# Designing a minibinder for a DUF559 domain

The surface this binder covers is built around a helix of the target, with a loop at one end and a short strand alongside. Tryptophan, isoleucine and several alanines offer nonpolar footholds there, bordered by acidic and basic side chains. The target is a DUF559 domain-containing protein from Microbacteriaceae, possibly one domain of a longer chain, and the binder is a helical protein of 87 residues.

Target sequence: MDAGRRAGAPKLRAALATIRVGAMSPLETDLRLALVDAHLPEPELDVEIRDSRGHLVAIADCAYPERRIVIEAEGDHHRTDAAQWARDIERAAALASLGWDVVRATSAHIRGWDRRVVRMVRAALARSG

Starting binder sequence: SEEEKAEAVARLFARLYEEAGPAALADADSKLRFIHRVYVAFREGSGPALSEEEFLAVINSGDYDDEALYDFRNLFLDAVIEYVRSQ

The predicted pose of the binder on its target:
């Protein structure tokens, strides 16, 4: 009985993940394509990262969970206020404290002709090996 | 270069955080004042730095046409990540 009611939370999370994927920015799409075109492992999308108590810490745009690597596209920045800066600091610190290597990639890293994001992710993969 | 800037901000973050202690990041106001302190140290010798009030006003406007401030935000977040991983 309780298993059926508890299943509602995973269904809600699945629906939210589906909505998020359907609303992914062009920059996030370009990030994924850059990694795939460079023959890097296919990243997982919208990865939930939880602390030891099971509390949700973050939902990562792209990740390699087996390697504890998060890849974040840094796109829309014109709406960042002081409260969002504080939250971004908390998120970055929490992910790092859980042992995740966080690769923050800007539009220039992803879309630049030299595709620096590929080198950044390769370096993270090498560190995790 | 970007690498040199990242190393500089990471060193400044670590030094200033060790001096200030965990209270520097305990709440939103403390975080903002600490971010500004690192910003001022990073800007030393490069020209006038924004005052705390000016810094907050630019951040709260969301106007990142000031590329130097946007670049600093990214460097600061990377410095936080580096510091936590080094502990």
């Amino acid at each position: 009985m309780d298993a059926g009611r508890r299943a509602g939370a995973p269904k809600l999370r699945a629906a939210l993940a589906t909505i998020r994927v359907g609303a992914m920015s062009p920059l996030e799409t370009d990030l994924r394509l850059a990694l795939v075109d460079a023959h890097l492992p296919e990243p997982e999308l919208d990865v939930e990262i939880r602390d030891s108590r099971g509390h949700l810490v973050a939902i990562a745009d792209c990740a390699y969970p087996e390697r504890r690597i998060v890849i974040e596209a840094e796109g829309d920045h014109h709406r960042t206020d002081a409260a969002q800066w504080a939250r971004d600091i908390e998120r970055a610190a929490a992910l790092a404290s859980l042992g995740w290597d966080v690769v923050r990639a800007t539009s220039a890293h992803i879309r630049g002709w030299d595709r620096r994001v590929v080198r950044m992710v390769r370096a993270a993969l090498a560190r995790s090996g | 270069s970007e690498e040199e800037k990242a190393e500089a901000v990471a060193r400044l973050f670590a030094r200033l955080y060790e001096e200030a202690g965990p209270a520097a990041l305990a709440d939103a106001d403390s975080k903002l004042r600490f971010i500004h302190r690192v910003y001022v140290a990073f800007r030393e010798g490069s020209g006038p730095a924004l005052s705390e009030e000016e810094f907050l006003a630019v951040i709260n406007s969301g106007d990142y046409d000031d590329e130097a401030l946007y670049d600093f935000r990214n460097l600061f977040l990377d410095a936080v990540i580096e510091y936590v991983r080094s502990q």

All structures here are computed, so every effect on binding is a prediction and not a measurement. Each trial makes one or more replacements in the reference, meaning the best design so far, which at first is the starting binder.

## Around the target's Ala82 and Trp85

What happens when N60H puts a ring in place of a small amide in the binder's fourth helix? Binding is predicted to weaken greatly. Asn60 hydrogen-bonds to the backbone of the target's Ala82. His60 bonds to the backbone of Thr80 instead and lies against the target's Thr80, Asp81, Ala82 and Trp85.

Elsewhere, the binder's Glu2 loses its hydrogen bond to the target's His109, and the binder's Lys31 and Leu32 stop packing against the target's Glu90 and Ala82, respectively. The ring may gain its local contacts at the expense of the wider fit.

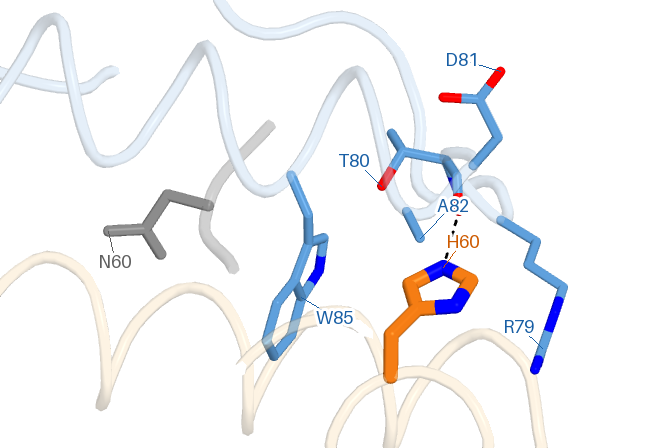
N60H beside the target's Thr80, Asp81, Ala82 and Trp85, with the old binder laid onto the new pose and, as in all close-ups, the old side chain gray, the new one orange and target residues blue. Only one of the repeated predictions is pictured each time, with dashes for its possible hydrogen bonds; a bond that most other predictions lack is treated as absent in the text.

How does I59M, one position earlier, fare? It is predicted to weaken binding sharply. The binder's branched Ile59 rests on the target's Asp81, Ala82 and Trp85. Met59 keeps the Trp85 contact and forms a backbone-to-backbone hydrogen bond with Ala82, but gives up the other packing. The hydrogen bonds from the binder's Asn60 and Glu2 also disappear. Isoleucine's compact shape probably fills this spot better than a long, flexible chain.

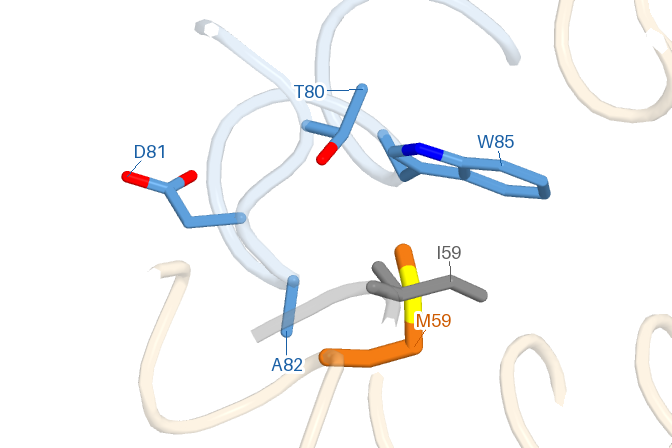
I59M with the target's Thr80, Asp81, Ala82 and Trp85.

## Polar contacts along the target's loop and strand

What follows from pairing S61D in the binder's fourth helix with D78E in its fifth? Together they are predicted to weaken binding by a wide margin. Neither serine nor aspartate at binder position 61 touches the target consistently. Asp78, however, forms a salt bridge with the target's Arg104, and Glu78 has no stable partner despite carrying the same charge.

The binder also shifts, losing contacts with the target's His109, Ile89 and His77. The missing salt bridge is a plausible cause, but this trial cannot separate the replacements.

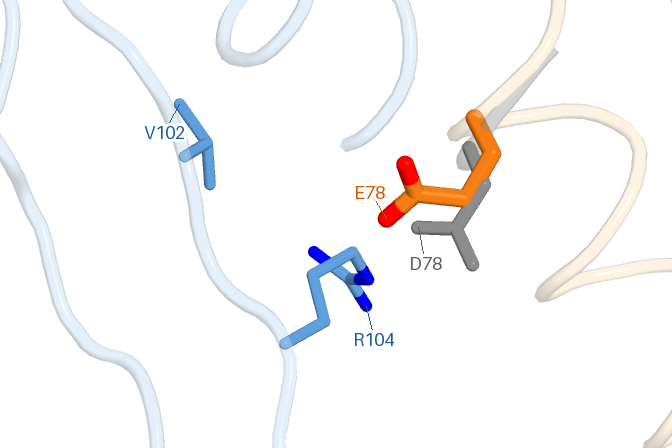
D78E with the target's Val102 and Arg104.

What does Y64E do in the loop between those binder helices? It is predicted to weaken binding severely. The binder's Tyr64 hydrogen-bonds to the target's Trp85, whereas the glutamate variant cannot be placed on the target with confidence. Glutamate can accept hydrogen bonds too, but it is shorter, charged and has no ring, so it may be unable to stand in for tyrosine.

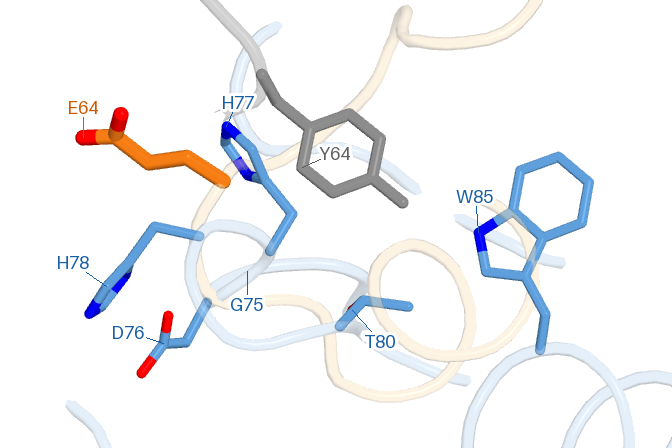
Y64E near the target's His77, His78, Thr80 and Trp85, with the variant laid onto the earlier design's pose.

What if R73E reverses a charge in the binder's fifth helix? A large weakening of binding is predicted. Arg73 forms salt bridges with the target's Glu74 and Asp88 and leans on Trp85, although it also lies near the positive Arg104. With Glu73, no dependable bound arrangement emerges. Repulsion from the target's acids probably outweighs any benefit of an opposite charge near Arg104.

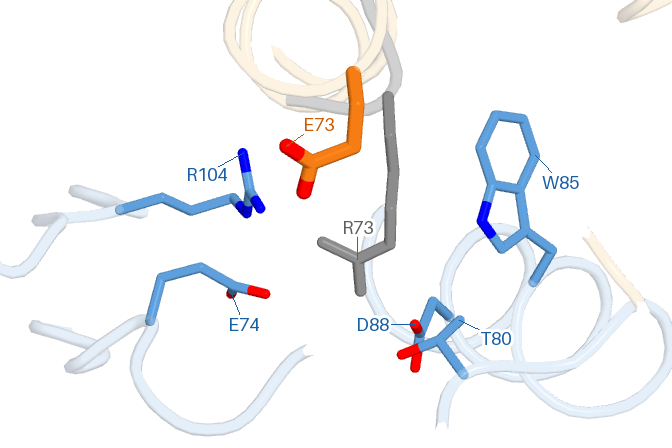
R73E among the target's Glu74, Trp85, Asp88 and Arg104, with the variant laid onto the earlier design's pose.

Back in the fourth helix, how does N60Y compare with the reference? It is predicted to weaken binding substantially. The binder's Asn60 reaches the backbone of the target's Ala82, but the tyrosine variant has no reliable pose from which to read contacts. Histidine and tyrosine both do poorly here, which suggests that a small polar group suits this close approach better than a ring.

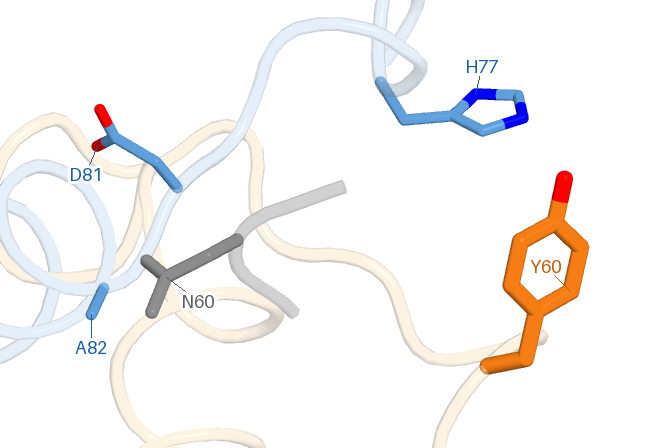
N60Y near the target's His77, Asp81 and Ala82, with the variant laid onto the earlier design's pose.

What comes of D78P in the binder's fifth helix? Predicted binding becomes much weaker, and the position of the binder is uncertain. Proline cannot make Asp78's salt bridge to the target's Arg104. It also lacks the backbone NH that helps hold a helix together, so a lost charge and a distorted helix could both contribute.

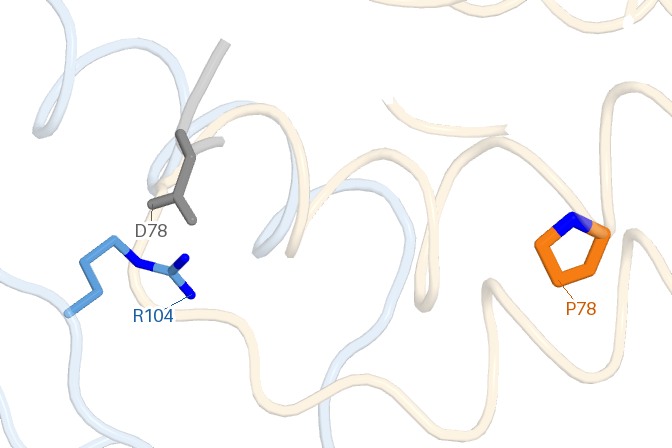
D78P beside the target's Arg104, with the variant laid onto the earlier design's pose.

## The binder's third helix

How does the design respond to L32P? This replacement is predicted to weaken binding. The binder's Leu32 sits against the target's Ala82, and Pro32 makes no lasting contact. New contacts appear elsewhere: the binder's Tyr70 bonds to the backbone of the target's Gly75, and the binder's Arg73 and Val80 meet the target's Thr80 and Ile89, respectively. They apparently do not compensate.

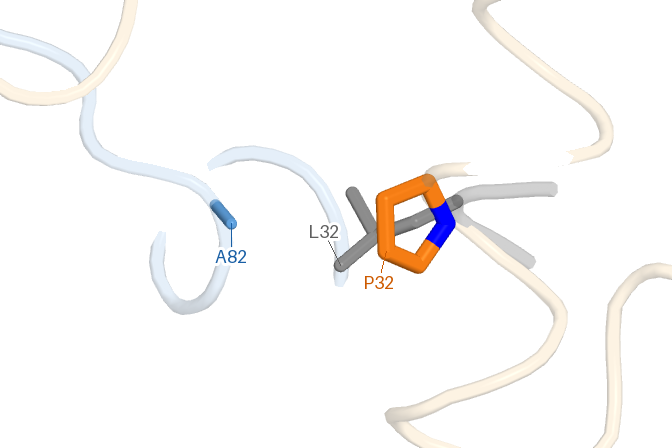
L32P with the target's Ala82.

And what about L32A, which offers a residue well suited to helices? It too is predicted to weaken binding. The binder's Ala32 loses leucine's steady contact with the target's Ala82, and its Lys31 leaves the target's Ile89. The binder's Tyr64 gains a hydrogen bond to the backbone of the target's Thr80, and its Phe72 settles against the target's Trp85. Since alanine and proline both fall short, the likely shared problem is the loss of leucine's nonpolar reach.

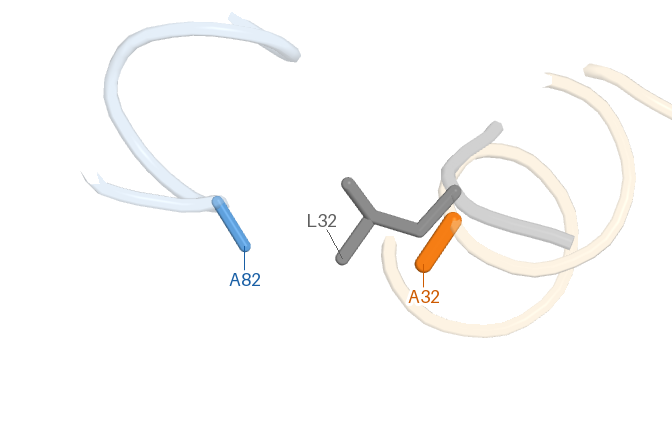
L32A with the target's Ala82.

## The binder's fifth helix

What is the effect of Y70Q, which exchanges an aromatic ring for an amide? It is predicted to strengthen binding. The binder's Tyr70 lies against the target's His77, while Gln70 only grazes His78, and the binder's Glu2 loses its hydrogen bond to the target's His109. These contacts do not explain the gain, though a flexible polar residue may be easier to accommodate beside this loop. The Y70Q design becomes the reference.

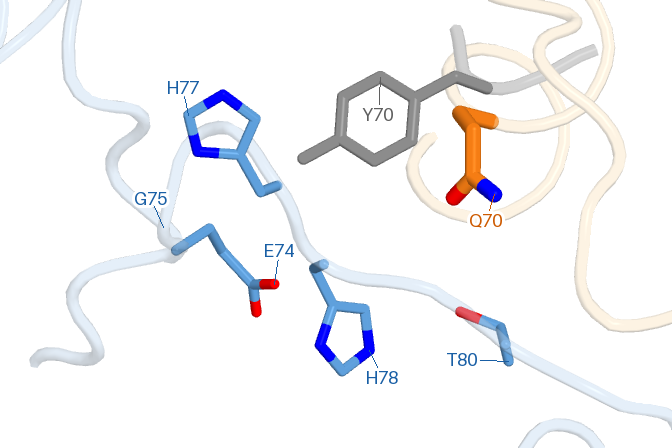
Y70Q beside the target's Glu74, Gly75, His77, His78 and Thr80.

Farther along the helix, what does I81R do? It is predicted to weaken binding greatly. In the reference, the binder's Ile81 covers the target's Ala92, Ala96 and Val102, while the arginine variant has no trustworthy pose. A charged group is probably costly to bury on this nonpolar patch, especially with the target's Arg104 nearby.

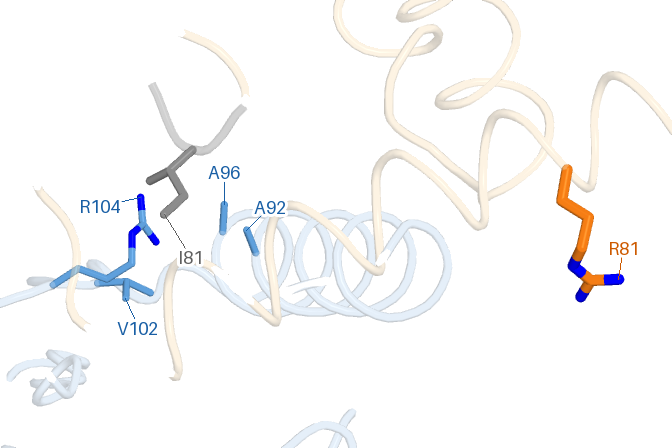
I81R near the target's Ala92, Ala96, Val102 and Arg104, with the variant laid onto the earlier design's pose.

What happens with R73M, which keeps a long side chain but removes its charge? The prediction is a steep fall in binding strength. The binder's Arg73 now packs against the target's Thr80 and Trp85 and forms a salt bridge with Asp88. With methionine, the complex is not confidently modelled. Taken with R73E, this suggests that avoiding repulsion is not enough and that the positive charge itself matters.

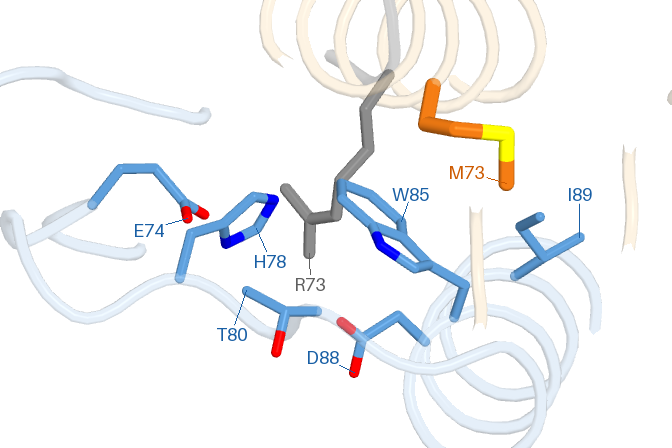
R73M among the target's Glu74, Thr80, Trp85, Asp88 and Ile89.

## Around the target's Ile89 and the patch beyond

How does K31F in the binder's third helix turn out? It is predicted to weaken binding heavily, leaving no credible placement on the target. The binder's Lys31 runs along the target's Ala86, Ile89 and Glu90 and pairs its charged tip with Glu90. Phenylalanine offers nonpolar surface, but its rigid, uncharged ring probably cannot serve both roles.

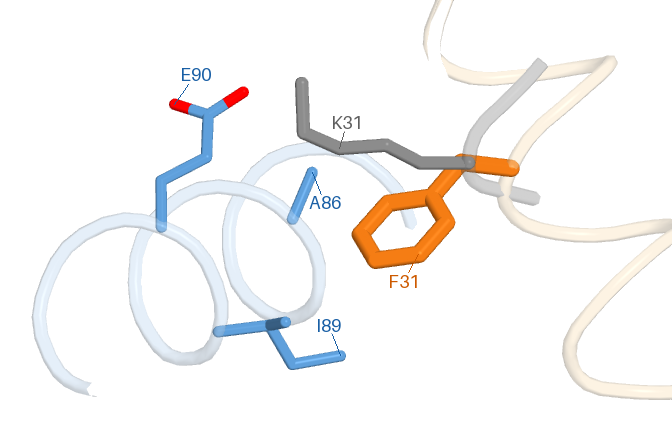
K31F with the target's Ala86, Ile89 and Glu90.

One helical turn away, what does I35M bring? Binding is predicted to strengthen. The binder's Met35 touches the target's Trp85 and Ile89, just as Ile35 does. The binder's Val80 gains contact with the target's Ala92, while its Lys31 loses the salt bridge to the target's Glu90.

The contacts give no clear reason for the improvement, although an unbranched chain may mould itself better to these large side chains. Compare I59M: the same exchange has opposite predicted effects at two sites beside the target's Trp85. I35M joins Y70Q in the reference.

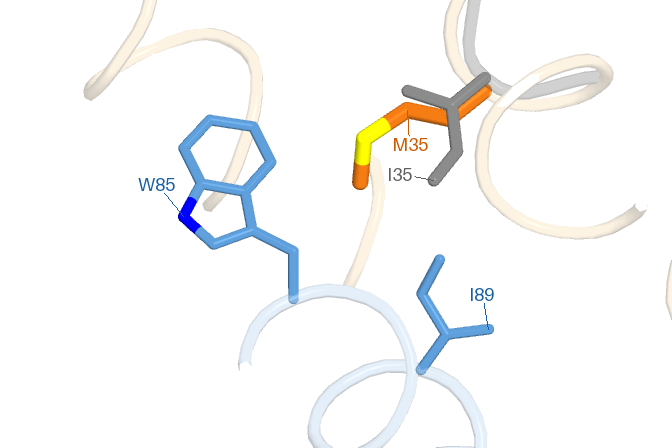
I35M with the target's Trp85 and Ile89.

What results from combining L25M in the binder's second helix with I81W in its fifth? The pair is predicted to strengthen binding. The binder's Leu25 hardly reaches the target's Ile89, whereas Met25 packs against it. The binder's Trp81 keeps isoleucine's contacts with the target's Ala96 and Val102, trades Ala92 for Asp101, and hydrogen-bonds to the backbone of Trp100. The bond from the binder's Glu2 to the target's His109 also returns.

Unlike arginine, tryptophan can cover a nonpolar patch and donate a hydrogen bond without bringing a charge. Either replacement or both could account for the gain, and both pass into the reference.

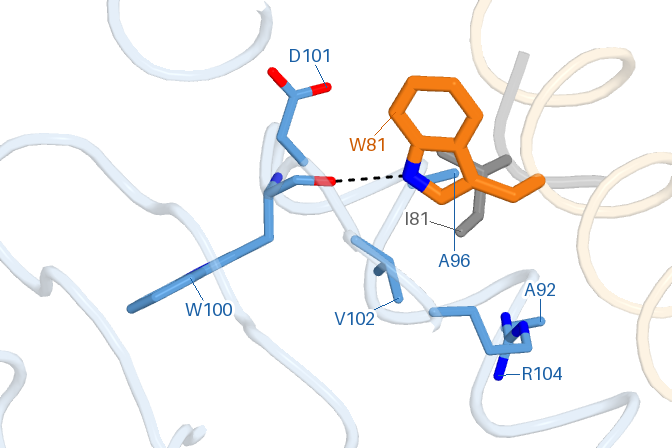
I81W with the target's Ala92, Ala96, Trp100, Asp101 and Val102.

How does the binder fare with K31I in the third helix and L77R in the fifth? This combination is predicted to weaken binding drastically, and no pose can be assigned with confidence. In the reference, the binder's Lys31 packs on the target's Ile89 and Glu90 and again forms the Glu90 salt bridge, which isoleucine cannot make. The binder's Leu77 nestles among the target's Asp88, Ile89 and Arg104, where arginine could cause crowding or repel Arg104. Their separate effects are unknown.

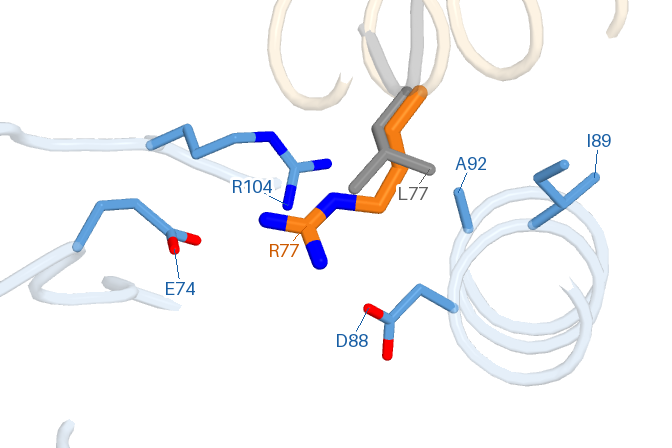
L77R near the target's Glu74, Asp88, Ile89 and Arg104, with the variant laid onto the earlier design's pose.

## What this surface asks of a binder

The best design overall carries L25M, I35M, Y70Q and I81W. Its modelled interface is confident, and it is predicted to bind far more strongly than the starting binder.

Final binder sequence: SEEEKAEAVARLFARLYEEAGPAAMADADSKLRFMHRVYVAFREGSGPALSEEEFLAVINSGDYDDEALQDFRNLFLDAVWEYVRSQ

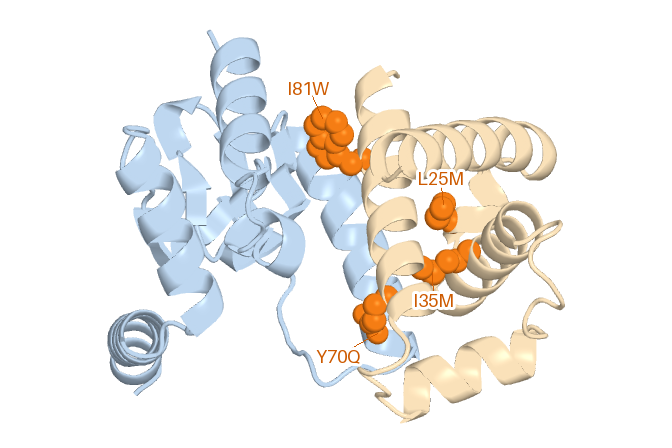
The whole final complex, with the target pale blue, the binder pale orange and the side chains that differ from the start as orange spheres.

The predictions favor closely fitted nonpolar side chains along the target's helix: binder Leu32 at Ala82, Ile59 at Ala82 and Trp85, and Met35 at Trp85. The binder's Met25, Phe76 and Leu77 surround the target's Ile89, and its Trp81 covers Ala96 and Val102. Met25 and Trp81 are supported only as a pair, and Phe76 is never varied.

Around this core, the predictions favor keeping binder Arg73 opposite the target's Glu74 and Asp88, Asp78 opposite Arg104, and Lys31 beside Ile89 and Glu90. They also favor a small amide at binder position 60 for the target's backbone, tyrosine over glutamate at 64, and glutamine over tyrosine at 70.

They argue against rings at binder positions 31 and 60, methionine at 59, shorter side chains at 32, proline at 78, arginine at 81, and loss of the positive charge at 73.